Researcher: The target is a TfoX N-terminal domain-containing protein from Flavobacteriales.

Target sequence: MAVDAEYQAYIEQQLEPFGEYQAKSMFGGLGFFRDGVMFGAIMHGAFRLKGDETTAPDYAKYGKKEHEIPGKKMKMPYYEVPQEIMDDPATLKEWAIKAWEIALKTKKPKKKKK

Starting minibinder sequence: DMIVRVRDLDGGTGALILVRVNRLTEEAVDEIERIVRDALREGKIVFLFTLNKDKAVEELFRELKRRFRKEASRVKIKVVRAN

Structure prediction before any mutation:
């Protein structure tokens, strides 16, 4: 279950203008984290960014919709990044920043309440 | 001496072709061209991206742009240029 090394290298090269992040292995792929919060991932063969109702229209212009887990009626708030955007690092940066902001606002609260 | 990865895009309407070249040869360029033309024959739009950051990449970029000059609307070629 290894992400293709050349594909990962391509994603990271195109994502360079976004700045600091960590790529970590995860079940079925590779997670992209900034400050411990996942904003994107390579899963099911494609690089995906976290999205919500504010960015879903951007993806819809390219025929991309929220990722569905095979065999379940559950969706993940991740959208395949269109190749046209992947090939445009300046725009990809903007989309990644939005994904990061979405990830921050939907981050689970820390379980430390007395 | 050369790694080529071909990835289907958008249900087969496009292809992302990733190339890493250790040594630029006429045979290597011919093989890349054959792969791209196969994708073009299948009606695909091709994104061709090189993964090298050395001087050989510039020579590869120039030659590929020349060979696909007539297909430029369907073959997007990008290389990482050496700094």
């Amino acid at each position: 279950m290894a992400v293709d090394a050349e594909y990962q290298a391509y994603i990271e090269q195109q994502l360079e203008p976004f700045g600091e992040y960590q790529a970590k292995s995860m079940f079925g792929g590779l997670g992209f984290f900034r400050d411990g919060v996942m904003f994107g991932a390579i899963m099911h063969g494609a690089f995906r960014l976290k999205g919500d109702e504010t960015t879903a229209p951007d993806y819809a212009k390219y025929g991309k919709k929220e990722h569905e887990i095979p065999g379940k009626k559950m969706k993940m708030p991740y959208y395949e990044v269109p190749q046209e955007i992947m090939d445009d690092p300046a725009t990809l940066k903007e989309w990644a920043i939005k994904a990061w902001e979405i990830a921050l606002k939907t981050k689970k609260p820390k379980k430390k309440k007395k | 001496d050369m790694i080529v990865r071909v990835r289907d895009l958008d249900g087969g309407t496009g292809a992302l072709i990733l190339v890493r070249v250790n040594r630029l040869t006429e045979e290597a360029v011919d093989e890349i061209e054959r792969i791209v033309r196969d994708a073009l024959r299948e009606g695909k739009i091709v994104f061709l991206f090189t993964l090298n950051k050395d001087k050989a990449v510039e020579e590869l970029f120039r030659e590929l742009k020349r060979r696909f000059r007539k297909e430029a609307s369907r073959v997007k070629i990008k290389v990482v240029r050496a700094n």

Modeller: All structures and binding outcomes here are computed, and none has been tested by experiment.

Researcher: What happens when the binder takes L9Y, F47Y and F49A together?

Modeller: Beforehand, L9 rests against the target's Q83, F47 against its Q83 and D87, and F49 against its Y10, Q13 and Q14. Predicted affinity is lower, and the variant has no reliable placement. Removing the F49 ring may leave a gap, though either tyrosine could also contribute.

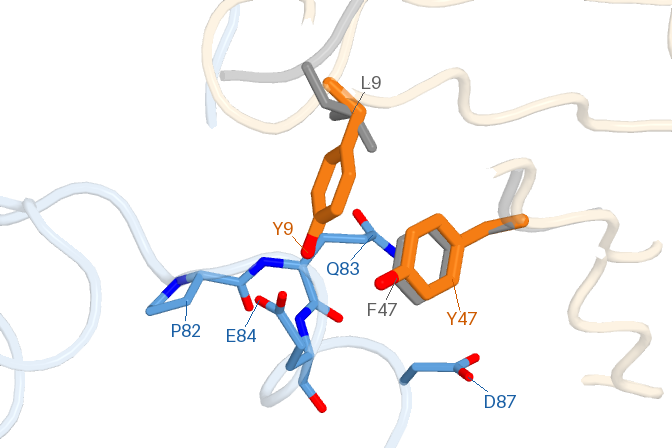
L9Y and F47Y overlaid on the earlier pose near target Q83, E84 and D87, with old side chains gray, new ones orange and target residues blue. The close-ups each come from a single predicted structure, whose polar contacts are dashed; some don't hold up in repeat predictions, and the text doesn't count them.

Researcher: What about R7E, L18G and L51F?

Modeller: The binder's R7 lies against target Y7 and hydrogen-bonds to the backbone of target G45. Both leucines touch target E6 and Y10, with L18 also reaching Y7 and L51 reaching A9. The modelled interaction gets much weaker, with no trustworthy pose. Charge reversal, lost packing and added bulk are all possible causes.

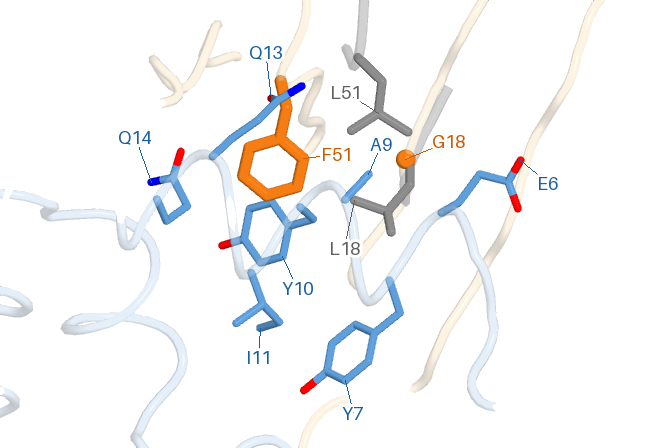
L51F and L18G overlaid on the earlier pose near target E6, Y7, A9 and Y10.

Researcher: And the combination of L16E, L18I and F49Q?

Modeller: All three original side chains meet target Y10, and both leucines also meet its Y7. Predicted affinity falls sharply, and the binder's position becomes uncertain. Polar groups probably suit this aromatic patch poorly, but no single edit can be blamed.

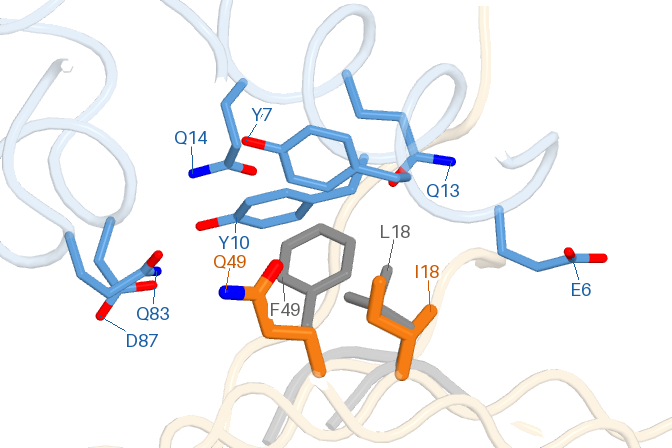
L18I and F49Q overlaid on the earlier pose near target Y7, Y10, Q13 and Q14.

Researcher: How does R20N fare alone?

Modeller: R20, on the binder's second strand, forms a salt bridge with target E6. With the edit, the modelled interaction is far weaker and no dependable pose emerges. Asparagine is short and neutral, so losing that charge pair is the likely reason.

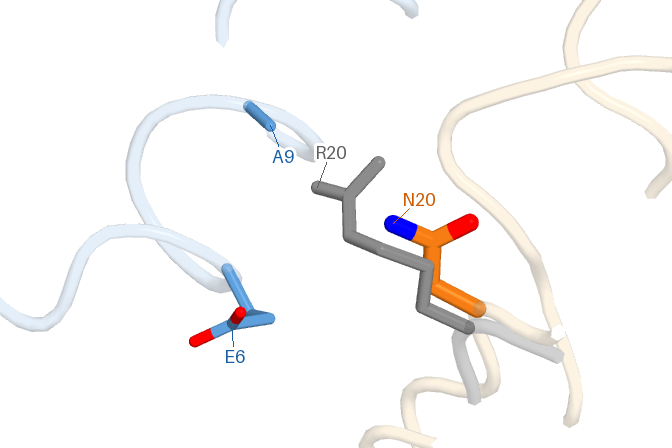
R20N overlaid on the earlier pose near target E6 and A9.

Researcher: What does V80T do?

Modeller: V80 sits on the binder's fourth strand, against target Q13. Predicted affinity is higher, making this the best design so far. T80 keeps the contact, and its hydroxyl may suit glutamine's amide while preserving valine's branched shape. Elsewhere, binder L16 now reaches target Q83 and F47 reaches E84, while K78 loses its salt bridge to target D87.

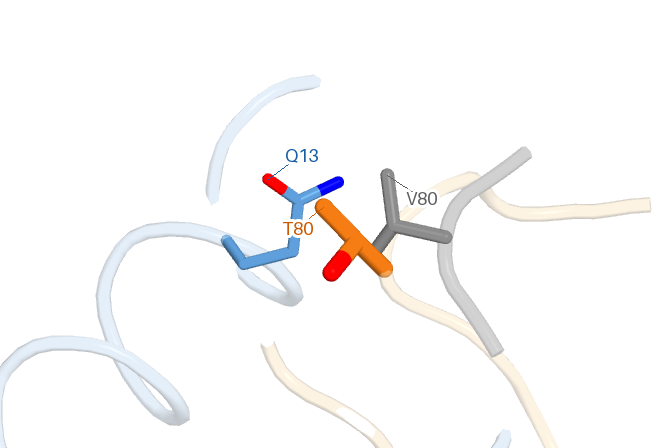
V80T beside target Q13.

Researcher: With T80 kept, what about F47W?

Modeller: F47, on the binder's third strand, now touches target Q83 and E84. The modelled interaction gets stronger, so W47 is carried forward too. Tryptophan contacts both residues plus D87, and binder K78 regains its salt bridge there. The larger ring probably covers more of this helical stretch.

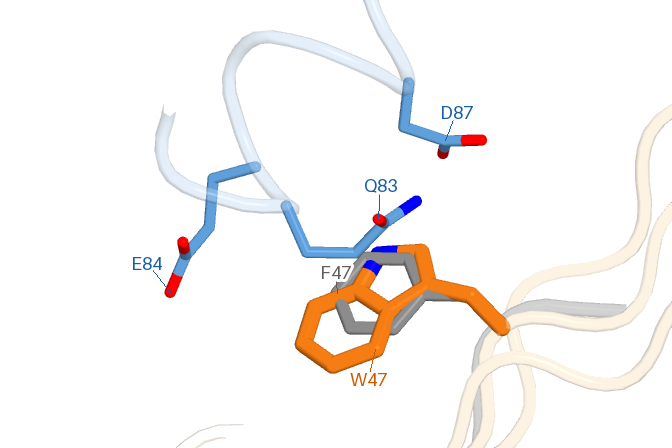
F47W beside target Q83, E84 and D87.

Researcher: Suppose R7K, L51R and F61Y are added to that.

Modeller: The binder's R7 has its Y7 and G45 contacts and, at this stage, a salt bridge to target D4. L51 touches target E6, A9 and Y10, while the helical F61 has no consistent target contact. Predicted affinity rises, and all three edits join the best design so far.

K7 keeps Y7 and G45 but not D4, R51 trades packing for a salt bridge to E6, and Y61 still has no regular partner. Binder R5 loses its bridge to E6, L18 its contact with E6, and F49 its contact with Q14. The new charge pair could explain the gain, but this variant cannot separate the edits.

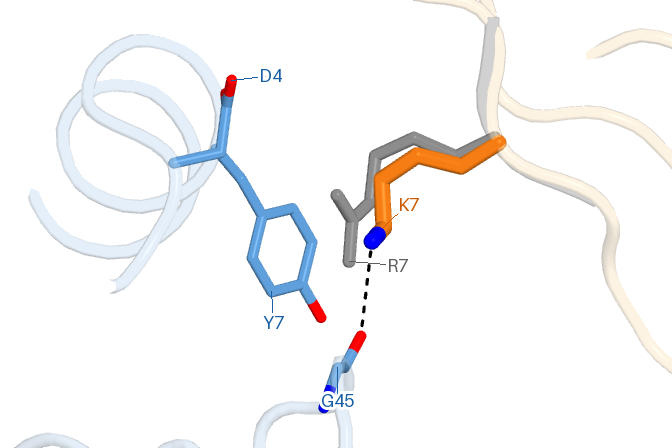
R7K beside target D4, Y7 and G45.

Researcher: From there, what does R51N do?

Modeller: It replaces the binder's third-strand arginine that pairs with target E6. The modelled interaction weakens greatly, and the placement is unreliable. Asparagine presumably supplies neither arginine's charge nor the nonpolar packing of the earlier leucine.

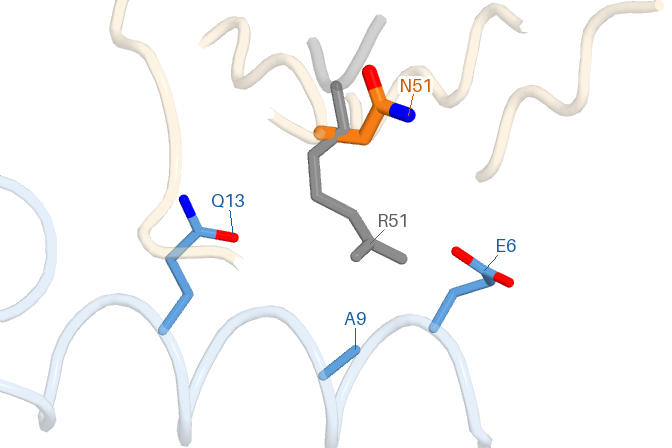
R51N overlaid on the earlier pose near target E6, A9 and Q13.

Researcher: What about F49A by itself?

Modeller: In the best design so far, F49 lies against target Y10 and Q13. Predicted affinity is much lower, with no convincing pose. A methyl group probably cannot fill the ring's space, which suggests this edit also hurt in the first variant.

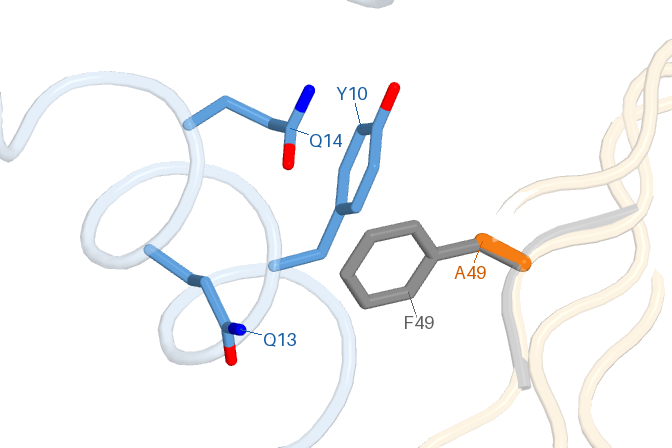
F49A overlaid on the earlier pose near target Y10, Q13 and Q14.

Researcher: How does K7W compare?

Modeller: K7, on the binder's first strand, touches target Y7 and hydrogen-bonds to the G45 backbone. The modelled interaction gets weaker. W7 lies against target D4 and Y7, and binder F49 regains Q14, but the hydrogen bond disappears. Extra packing apparently does not make up for losing that bond and the positive charge.

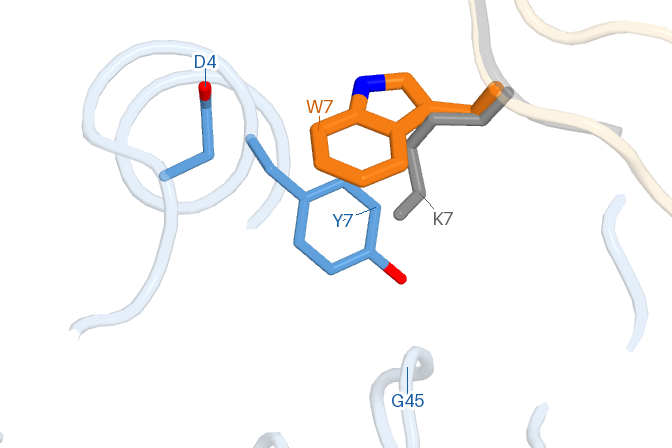
K7W beside target D4, Y7 and G45.

Researcher: What happens with I3H, L9T and K78M?

Modeller: The binder's I3 touches target E6, and L9 touches Q83. K78 rests on target D87 and hydrogen-bonds to its backbone. Predicted affinity drops steeply, leaving the pose unresolved. Methionine cannot donate that bond, and the other edits make nonpolar contacts more polar, so any of them might contribute.

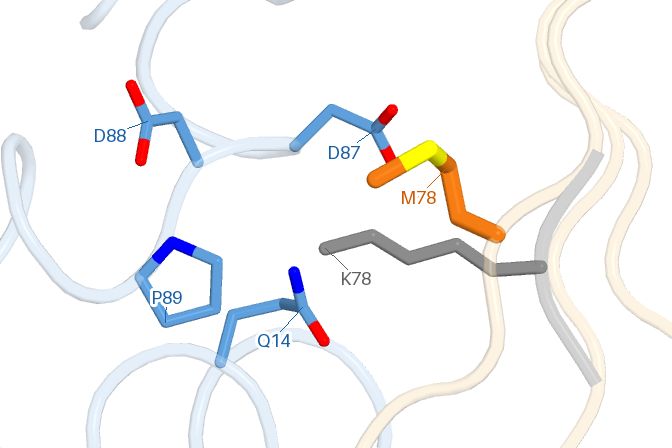
K78M overlaid on the earlier pose near target Q14, D87, D88 and P89.

Researcher: And K78A alone?

Modeller: This edits only the binder's fourth-strand lysine that meets target D87. The modelled interaction is much weaker, again without a reliable placement. Alanine and methionine both lack lysine's charged amino group, so it may help anchor this edge of the interface.

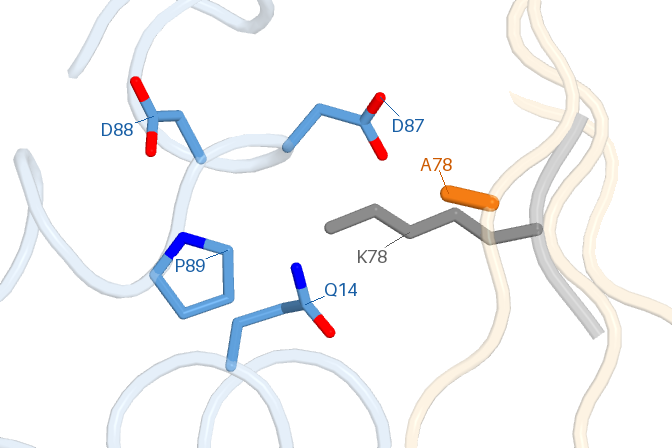
K78A overlaid on the earlier pose near target D87, D88 and P89.

Researcher: What does R20A give?

Modeller: The binder's R20 still pairs with target E6, as does R51. Predicted affinity is far lower. A20 only grazes E6, although binder L18 regains contact with it and binder D10 is no longer close to the like-charged target E80. Together with R20N, this suggests that the long, positive side chain matters and R51 cannot stand in for it.

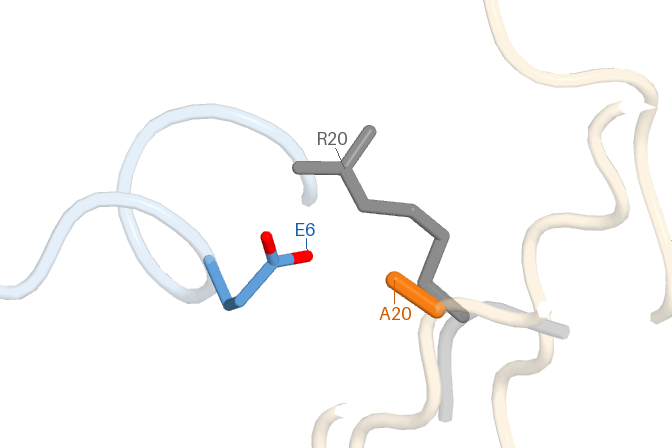
R20A beside target E6.

Researcher: What if R51L restores the original leucine?

Modeller: That replaces the binder's R51, with its bridge to target E6, while keeping K7 and Y61. The modelled interaction gets weaker, though less so than with asparagine. L51 again touches target E6, A9 and Y10, and the earlier contacts return between binder R5 and E6, L18 and E6, and F49 and Q14. This isolates arginine's advantage, and its salt bridge seems to outweigh the restored contacts.

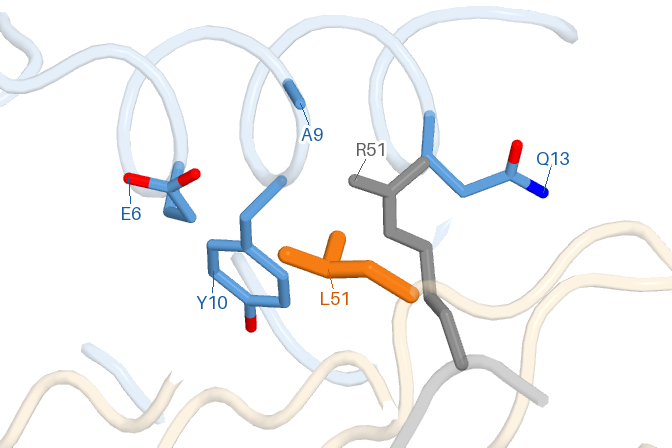
R51L beside target E6, A9, Y10 and Q13.

Researcher: How about K7E?

Modeller: The edit reverses the charge of the binder lysine that meets target Y7 and G45. Predicted affinity falls a long way, and no pose is dependable. Glutamate cannot donate the hydrogen bond and may be repelled by the nearby target D4.

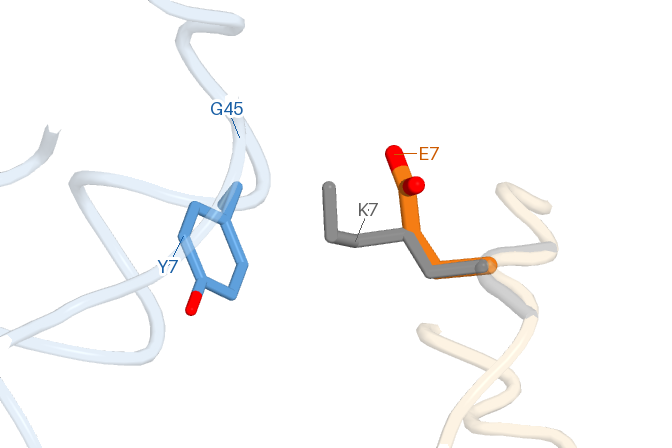
K7E overlaid on the earlier pose near target Y7 and G45.

Researcher: What do L18M, F49L and R51M do together?

Modeller: The binder's L18 touches target Y7 and Y10, F49 touches Y10 and Q13, and R51 pairs with E6. The modelled interaction becomes far weaker, with an uncertain placement. The replacements are all hydrophobic, but they remove both a ring and a charge, and their separate effects are unknown.

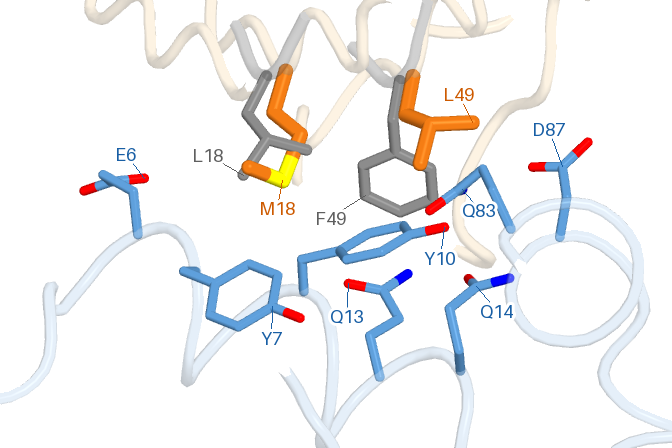
L18M and F49L overlaid on the earlier pose near target Y7, Y10 and Q13.

Researcher: And F49M as a single edit?

Modeller: It puts a flexible, nonpolar chain in place of the binder's ring against target Y10 and Q13. Predicted affinity is much lower, and the binder finds no well-supported position. Since alanine fares similarly, this spot probably needs a flat aromatic shape as well as hydrophobicity.

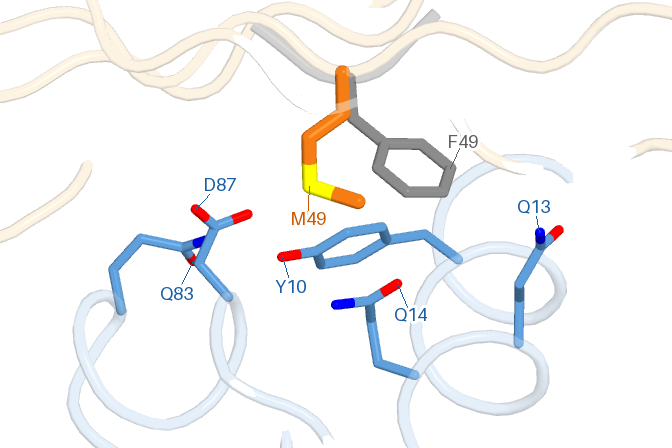
F49M overlaid on the earlier pose near target Y10, Q13 and Q14.

Researcher: What about K7S?

Modeller: This shortens the binder side chain that reaches target Y7 and G45. The modelled interaction weakens substantially. The binder adopts a different pose, with S7 hydrogen-bonded to target E12. Serine is probably too short to hold the original contacts, and like tryptophan and glutamate it has no positive charge.

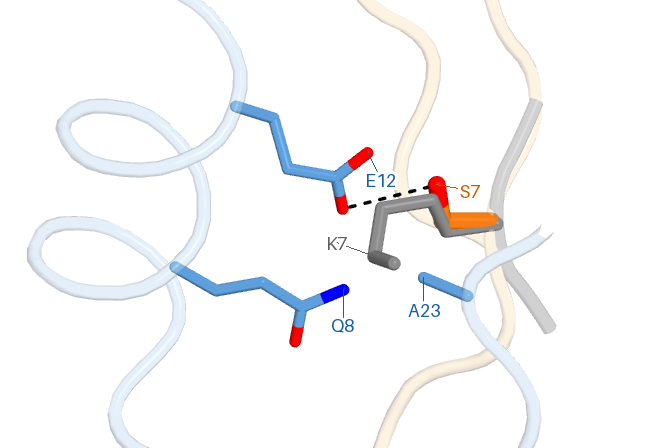
K7S near target Q8, E12 and A23, with the old binder overlaid on the new pose.

Researcher: Which design is best overall?

Modeller: The one carrying V80T, F47W, R7K, L51R and F61Y. Its predicted affinity is far higher than at the start, and its interface is confidently modelled, with binder T80 now hydrogen-bonded to target Q13.

Final sequence: DMIVRVKDLDGGTGALILVRVNRLTEEAVDEIERIVRDALREGKIVWLFTRNKDKAVEELYRELKRRFRKEASRVKIKVTRAN

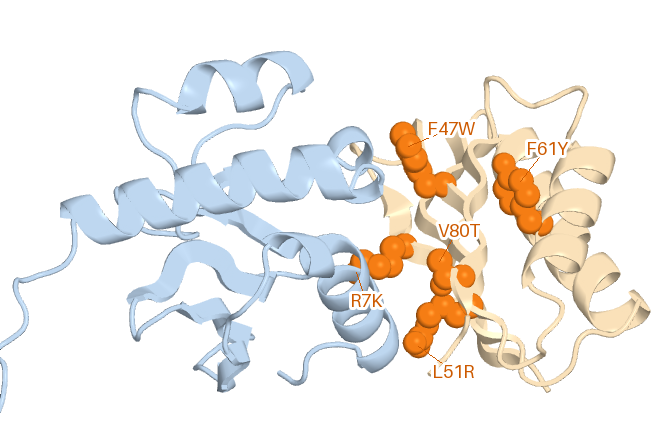
The final complex, with the target pale blue, the binder pale orange and side chains that differ from the start as orange spheres.

Researcher: So what does this target want from a binder?

Modeller: The predictions favor a hydrophobic center bordered by positive side chains. In the center, binder F49 supplies an aromatic ring against target Y10 and Q13. L16 and L18 cover the target's Y7 and Y10, although these leucines are only edited in combinations.

Around that center, the predictions favor arginines at binder positions 20 and 51 for target E6, a long, positive hydrogen-bond donor at 7 for the G45 backbone, and lysine at 78 for D87. They also favor tryptophan at binder position 47 across target Q83, E84 and D87, and threonine at 80 beside Q13. K7 has no demonstrated advantage over arginine, nor Y61 over phenylalanine.

The changes to avoid, on these predictions, are removing the ring at binder position 49, putting short, neutral side chains at 20, 51 or 78, and making position 7 acidic, small or aromatic. Extra packing at 7 or 51 does not appear to repay the loss of a well-placed hydrogen bond or salt bridge.